Client: What surface does this minibinder cover on its target, the FR47-like protein from Bifidobacterium scardovii?

Target sequence: MIGPMDDRAAALLPEFLYEVIFQPEEGKRLPRTVIRQPELWRYIEGFGGRPGDCGMAAVIDGTVVGAAWSRLMRGYGYVDDGTPELAVALYPGYRGRGIGGRLLRALFAELRDRGFRSVSLSVQHANPAHALYRRLGFVEVRAMPDESIMTLRLAADDGVR

Starting binder: GFDERFEAEAEKLLNNLRQALQMHREEVEAGSGDTPRQRAEPVDQIIFRRQIAAYLLISKYEDKVDPDAIGRFQEAFVDIVEDFFQ

The two are predicted to dock like this:
């Protein structure tokens, strides 16, 4: 079940932020304290308290298994002050089942209802999520050797829901 | 072998760092107006993302390659960052 992020799901954002970090399976995992670095913490710090904060959660069998959320901020995916930047994560056992796409579509619908014209993100090219974003209609607006900033236009005539 | 693969991946990461820092410099220099400067990626973000990549690369090879090769890679990474700020 996909629905608006509540306090229970928001409390799990540190865990989901860690899962956003693209880490190949080989080698040691990053220490969980890495999410406290300003470059990452800004994605979740006081979430729900800033204008434009918006989040969706996925619940299976009473357990929050993933989230998609967005925030107006100057992060890796920044394009302008009116475009929120999104993140999406699922616990590893729930990836590859279409849940990420459903989370994102629910987030887009809510952002559209709130009057946002677009949403942005940053993605490393090696991250499998890059293909998902293209399938959802994101286009690259800035390409670098190993990463891109992408945007999706949120318009009523683009999204018959 | 592992040493050759590590050196190739390390060289690729170091070149990626150089290119990203050079792109930042070019964007700042070209942006004597507001719009290009507003879109320039902050240098701290550029470095942090590559520090994460470096950690993961070292972790992948840590017990499989000559420790001196890891040390040289770490020194090269620091040198690139320091040179950018000089």
């Amino acid at each position: 079940m996909i629905g608006p992020m509540d306090d229970r799901a928001a409390a799990l954002l540190p865990e989901f932020l860690y899962e956003v970090i693209f880490q190949p399976e080989e080698g040691k995992r990053l220490p969980r304290t890495v999410i406290r670095q300003p470059e990452l913490w800004r994605y979740i710090e006081g979430f729900g308290g800033r204008p434009g904060d918006c989040g969706m959660a996925a619940v299976i069998d009473g357990t929050v298994v993933g989230a998609a959320w967005s925030r107006l901020m100057r992060g890796y995916g920044y394009v302008d002050d009116g475009t929120p930047e999104l993140a999406v994560a699922l616990y590893p056992g729930y990836r590859g089942r279409g849940i990420g796409g459903r989370l994102l579509r629910a987030l887009f619908a809510e952002l559209r209802d709130r009057g946002f014209r677009s949403v942005s993100l940053s993605v490393q090219h090696a991250n499998p999520a890059h293909a998902l974003y293209r399938r959802l209609g994101f286009v690259e607006v800035r390409a670098m050797p190993d990463e891109s900033i992408m945007t999706l236009r949120l318009a009523a005539d683009d999204g018959v829901r | 072998g592992f040493d050759e693969r590590f050196e190739a991946e390390a060289e690729k990461l170091l070149n990626n760092l150089r290119q990203a820092l050079q792109m930042h410099r070019e964007e700042v220099e070209a942006g004597s107006g507001d719009t290009p400067r507003q879109r320039a990626e902050p240098v701290d973000q550029i470095i942090f993302r590559r520090q994460i990549a470096a950690y993961l690369l070292i972790s992948k090879y840590e017990d499989k390659v000559d420790p001196d090769a890891i040390g040289r890679f770490q020194e090269a990474f620091v040198d690139i960052v320091e040179d950018f700020f000089q």

Consultant: Mostly loops, with parts of helices and strands, where nonpolar side chains lie among charged ones. Helix 2 of the 86-residue binder makes most of the contacts, helped by helix 1. Every structure and binding effect here is computed, and none is measured.

Client: What does K60Q do in binder helix 2?

Consultant: The mutant is a poorer predicted binder than the start. K60 lies against target E26 and forms a salt bridge with it. Neutral glutamine cannot pair charges, which may explain the loss, though the mutant's placement is uncertain.

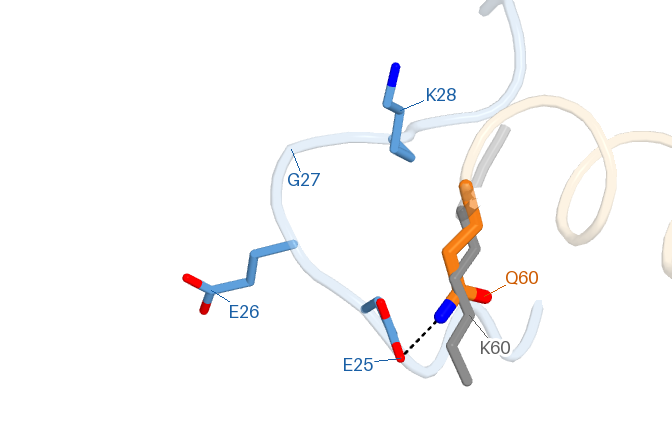
K60Q near target E26 and K28, with the old side chain gray, the new one orange and target residues blue. Each close-up shows one of several predicted models, with close polar atoms joined by dashes; a bond that most other predictions lack is treated as absent in the text.

Client: And L56M, a turn earlier?

Consultant: It scores far below the start. L56 nestles against target Q23 and L30. Methionine is also nonpolar, but longer and more flexible, and no reliable bound arrangement emerges. Leucine's branched shape probably matters.

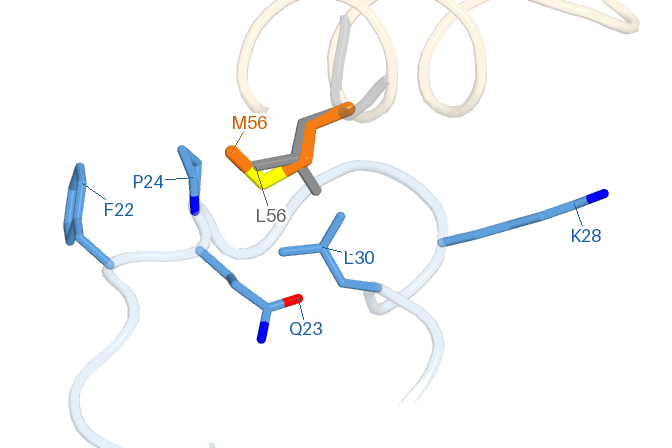
L56M beside target Q23 and L30.

Client: What about a smaller residue, L56A?

Consultant: The predicted effect is strongly negative. Alanine presumably cannot reach target Q23 and L30 as leucine does, although the complex is too uncertain to confirm a gap.

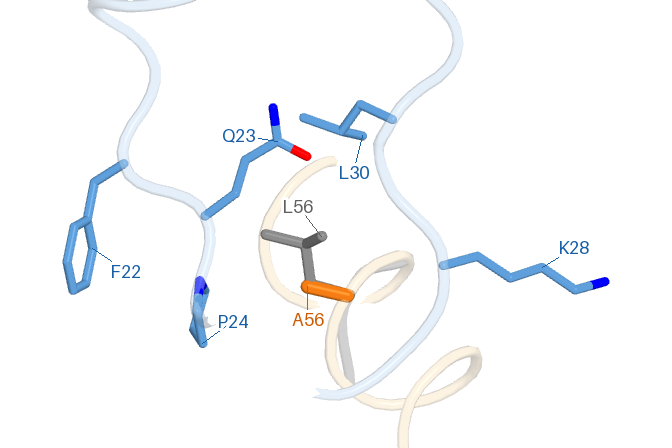
L56A laid onto the earlier design's pose, near target Q23 and L30.

Client: How does F48I fare, on the same helix?

Consultant: It is predicted to bind far more weakly. The F48 ring rests against target V34, Q37, E39 and L40. The mutant has no dependable placement, but shorter isoleucine plausibly cannot cover that patch.

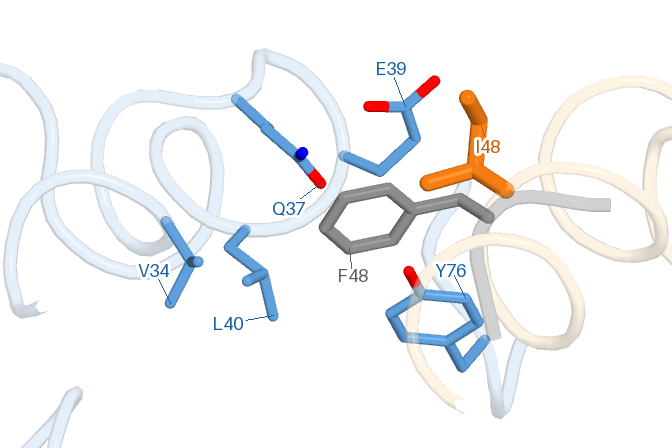
F48I among target V34, Q37, E39 and L40.

Client: And an aromatic ring at 56, with L56Y?

Consultant: The calculation strongly disfavors it, so the start remains the running best. Tyrosine may be too bulky for leucine's place against target Q23 and L30, though how this mutant would sit is unresolved.

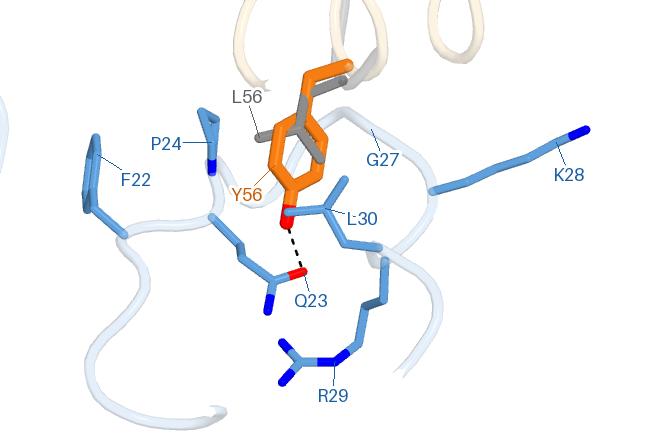
L56Y with target Q23, K28 and L30.

Client: What happens with A53N, also in helix 2?

Consultant: It is a better predicted binder and becomes the running best. Alanine has no lasting target contact, whereas asparagine's amide hydrogen-bonds to target Q124. Binder R49 also gains contact with Q124, and binder R50 gains a salt bridge to target D146. In exchange, binder N16 loses its hydrogen bond to D146, while binder F48 and R49 lose their packing against target V34 and E147, respectively. Giving Q124 a polar partner likely helps outweigh those losses.

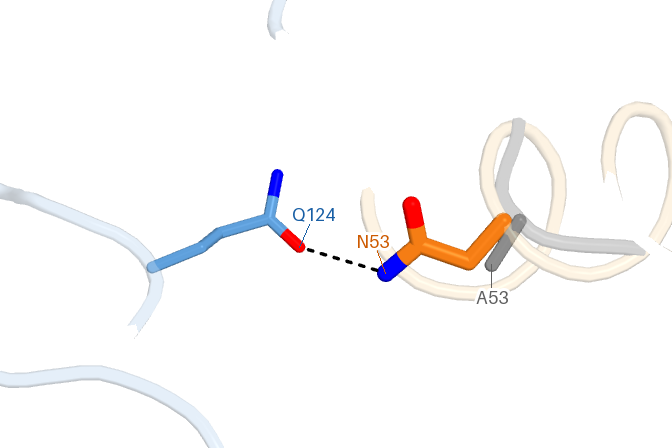
A53N next to target Q124.

Client: With N53 carried forward, what does F48M do?

Consultant: This mutant scores far below the running best. Methionine still meets target Q37 and E39 but loses L40. Binder I52 picks up target V34, yet binder Q45 loses its hydrogen bonds to target R42 and Y76. A flexible chain seems a poor substitute for the broad, rigid ring.

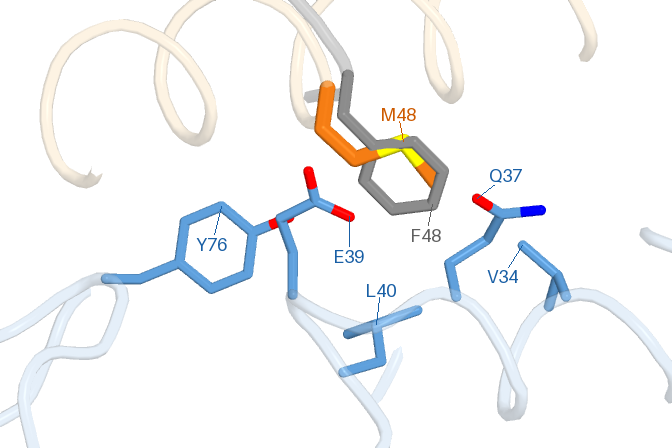
F48M near target Q37, E39, L40 and Y76.

Client: What about a charge at 56, L56E?

Consultant: It is predicted to bind much more weakly. No trustworthy complex emerges, but replacing leucine's contact with target Q23 and L30 by a carboxylate, which prefers water, is probably costly.

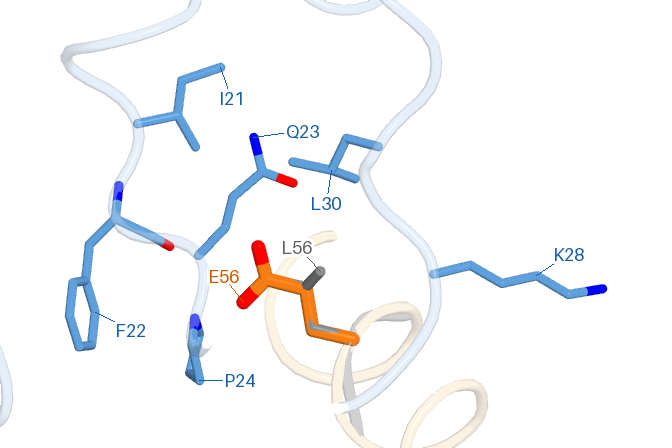
L56E overlaid on the earlier design's pose, beside target Q23 and L30.

Client: And S59N, near the end of helix 2?

Consultant: The predicted effect is about neutral, so serine stays. Either residue touches target K28 and hydrogen-bonds to its backbone. Elsewhere, binder K60 shifts from target E26 to a salt bridge with E25, binder D44 approaches the like-charged target E39, and binder Q45 loses hydrogen bonds. These changes may offset each other.

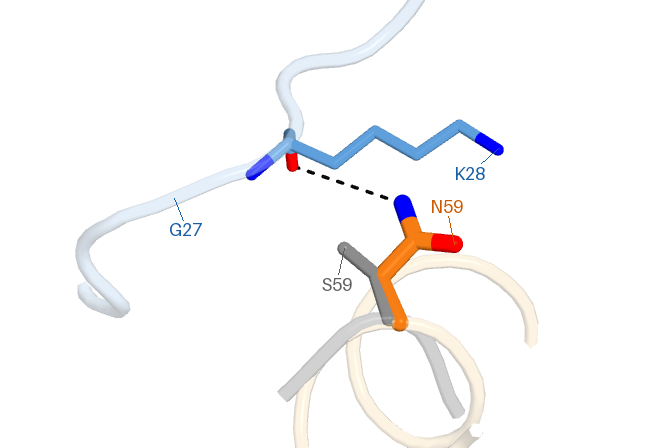
S59N alongside target G27 and K28.

Client: How does I52T fare, in the middle of that helix?

Consultant: It is a far poorer predicted binder. I52 makes nonpolar contact with target L30. Threonine is similarly branched but smaller and polar, so it likely weakens that contact; its own position cannot be assigned reliably.

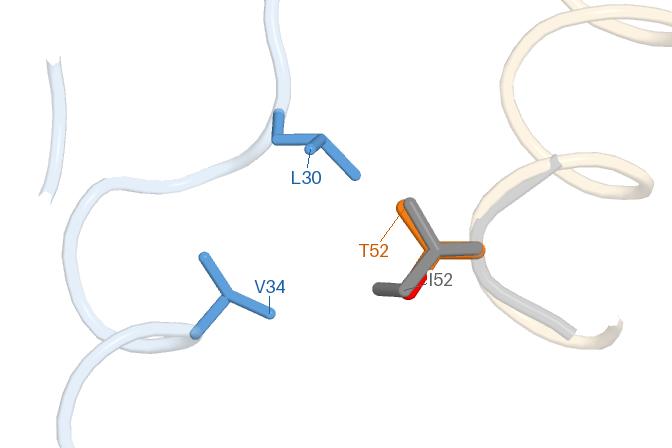
I52T placed on the earlier design's pose, with target L30 and V34.

Client: What does removing a charge with R50M do?

Consultant: The mutant scores about level with the running best and is not kept. R50 forms salt bridges with target D146 and E147, while methionine only grazes D146. The hydrogen bond from binder N53 to target Q124 also disappears. The contacts don't explain why these losses cost so little.

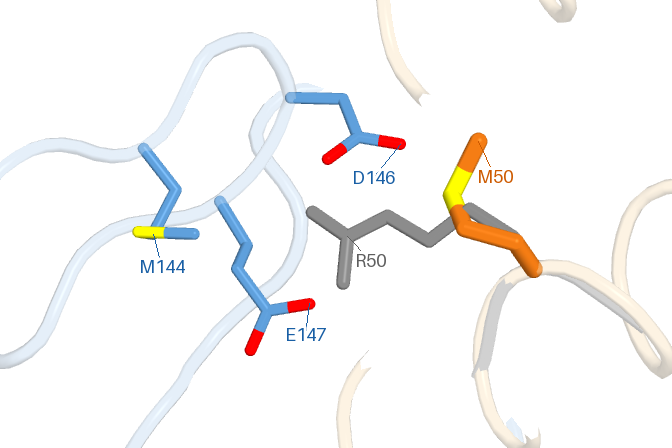
R50M near target M144, D146 and E147.

Client: And adding a hydroxyl, with F48Y?

Consultant: The calculation heavily disfavors it. Tyrosine keeps the contacts with target Q37, E39 and L40 and even adds a hydrogen bond to the backbone of V34. Binder D44 moves close to target E39, but a similar repulsion between binder E41 and target E147 goes away. The contacts give no clear reason, though partly burying the hydroxyl may be costly.

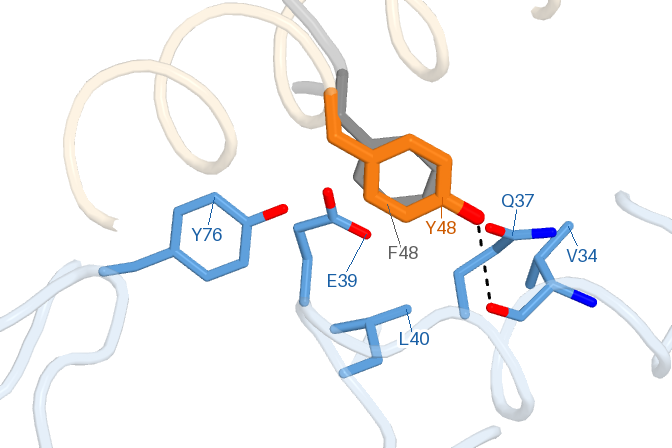
F48Y among target V34, Q37, E39 and L40.

Client: What about D44R, a charge reversal early in helix 2?

Consultant: It is predicted to bind more tightly, making A53N/D44R the running best. Both side chains only brush target E39, so the benefit may be electrostatic, with a positive charge replacing a negative one near that glutamate. Binder Q45 also trades its hydrogen bond with target R42 for one to the backbone of R74, and binder I52 gains contact with target V34.

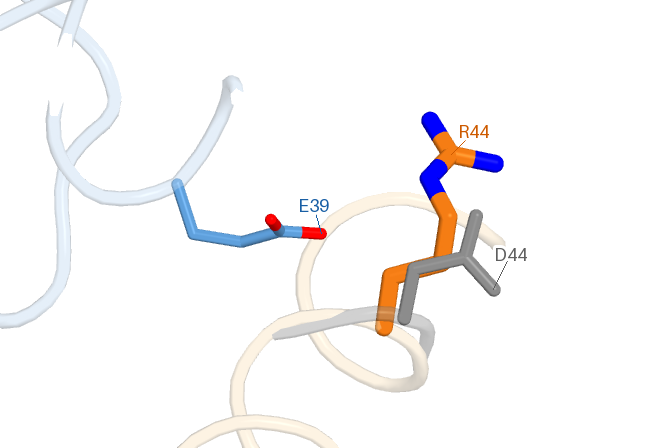
D44R beside target E39.

Client: On that background, what does M23R do in helix 1?

Consultant: The predicted effect is negative, so methionine stays. Its nonpolar contact with target M144 gives way to a positive charge near target R142, which probably repels it. Binder N16 and R50 also lose interactions with target D146, as does binder Q19 with target P145.

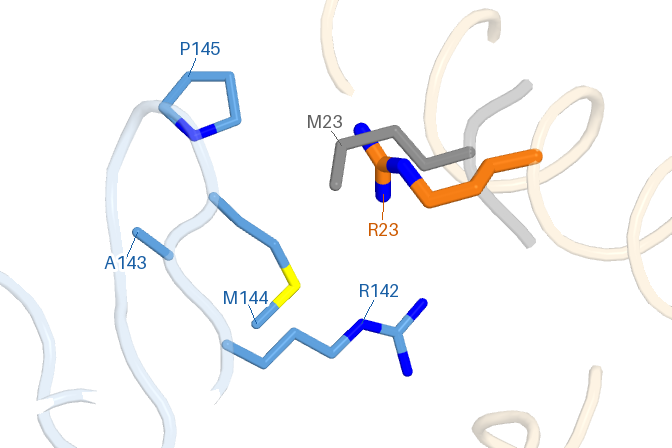
M23R with target R142, M144 and P145.

Client: And Q19E, on the same helix?

Consultant: Predicted binding is essentially unchanged, and the edit is not kept. Glutamine and glutamate are similar in shape and both lie against target P145, suggesting that this contact depends little on charge.

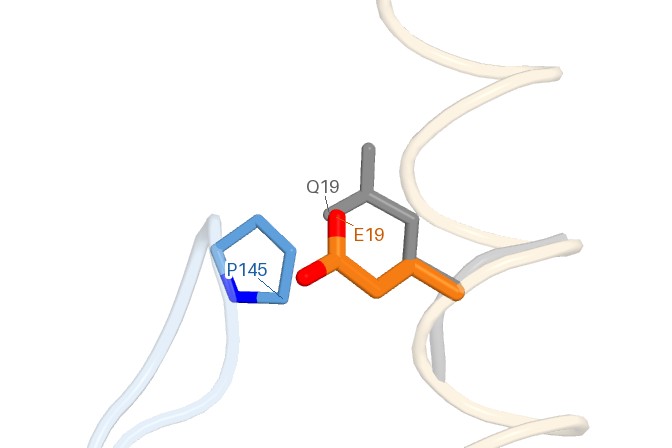
Q19E next to target P145.

Client: Which design is best overall?

Consultant: A53N/D44R, a far better predicted binder than the start, with a confidently modelled interface.

Final binder: GFDERFEAEAEKLLNNLRQALQMHREEVEAGSGDTPRQRAEPVRQIIFRRQINAYLLISKYEDKVDPDAIGRFQEAFVDIVEDFFQ

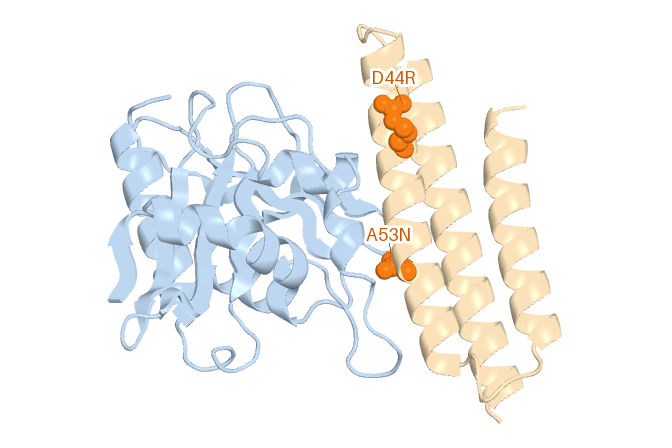
The whole final complex, with the target pale blue, the binder pale orange and the A53N/D44R side chains as orange spheres.

Client: So what does this target want from a binder?

Consultant: The predictions favor a closely fitted nonpolar stripe on helix 2: F48 against target Q37, E39 and L40, I52 against target L30 and V34, and L56 against target Q23 and L30. Every replacement tried there is strongly disfavored, even the conservative ones.

Around that stripe, they favor a hydrogen-bonding asparagine at binder position 53 facing target Q124, arginine over aspartate at 44 near target E39, methionine at 23 against target M144, and lysine at 60 beside target E26. Binder positions 19, 50 and 59 each tolerate the one substitute tried. By these predictions, the things to avoid are reshaping the stripe or making it polar, removing the positive charge at 60, and placing like charges near target E39 or R142.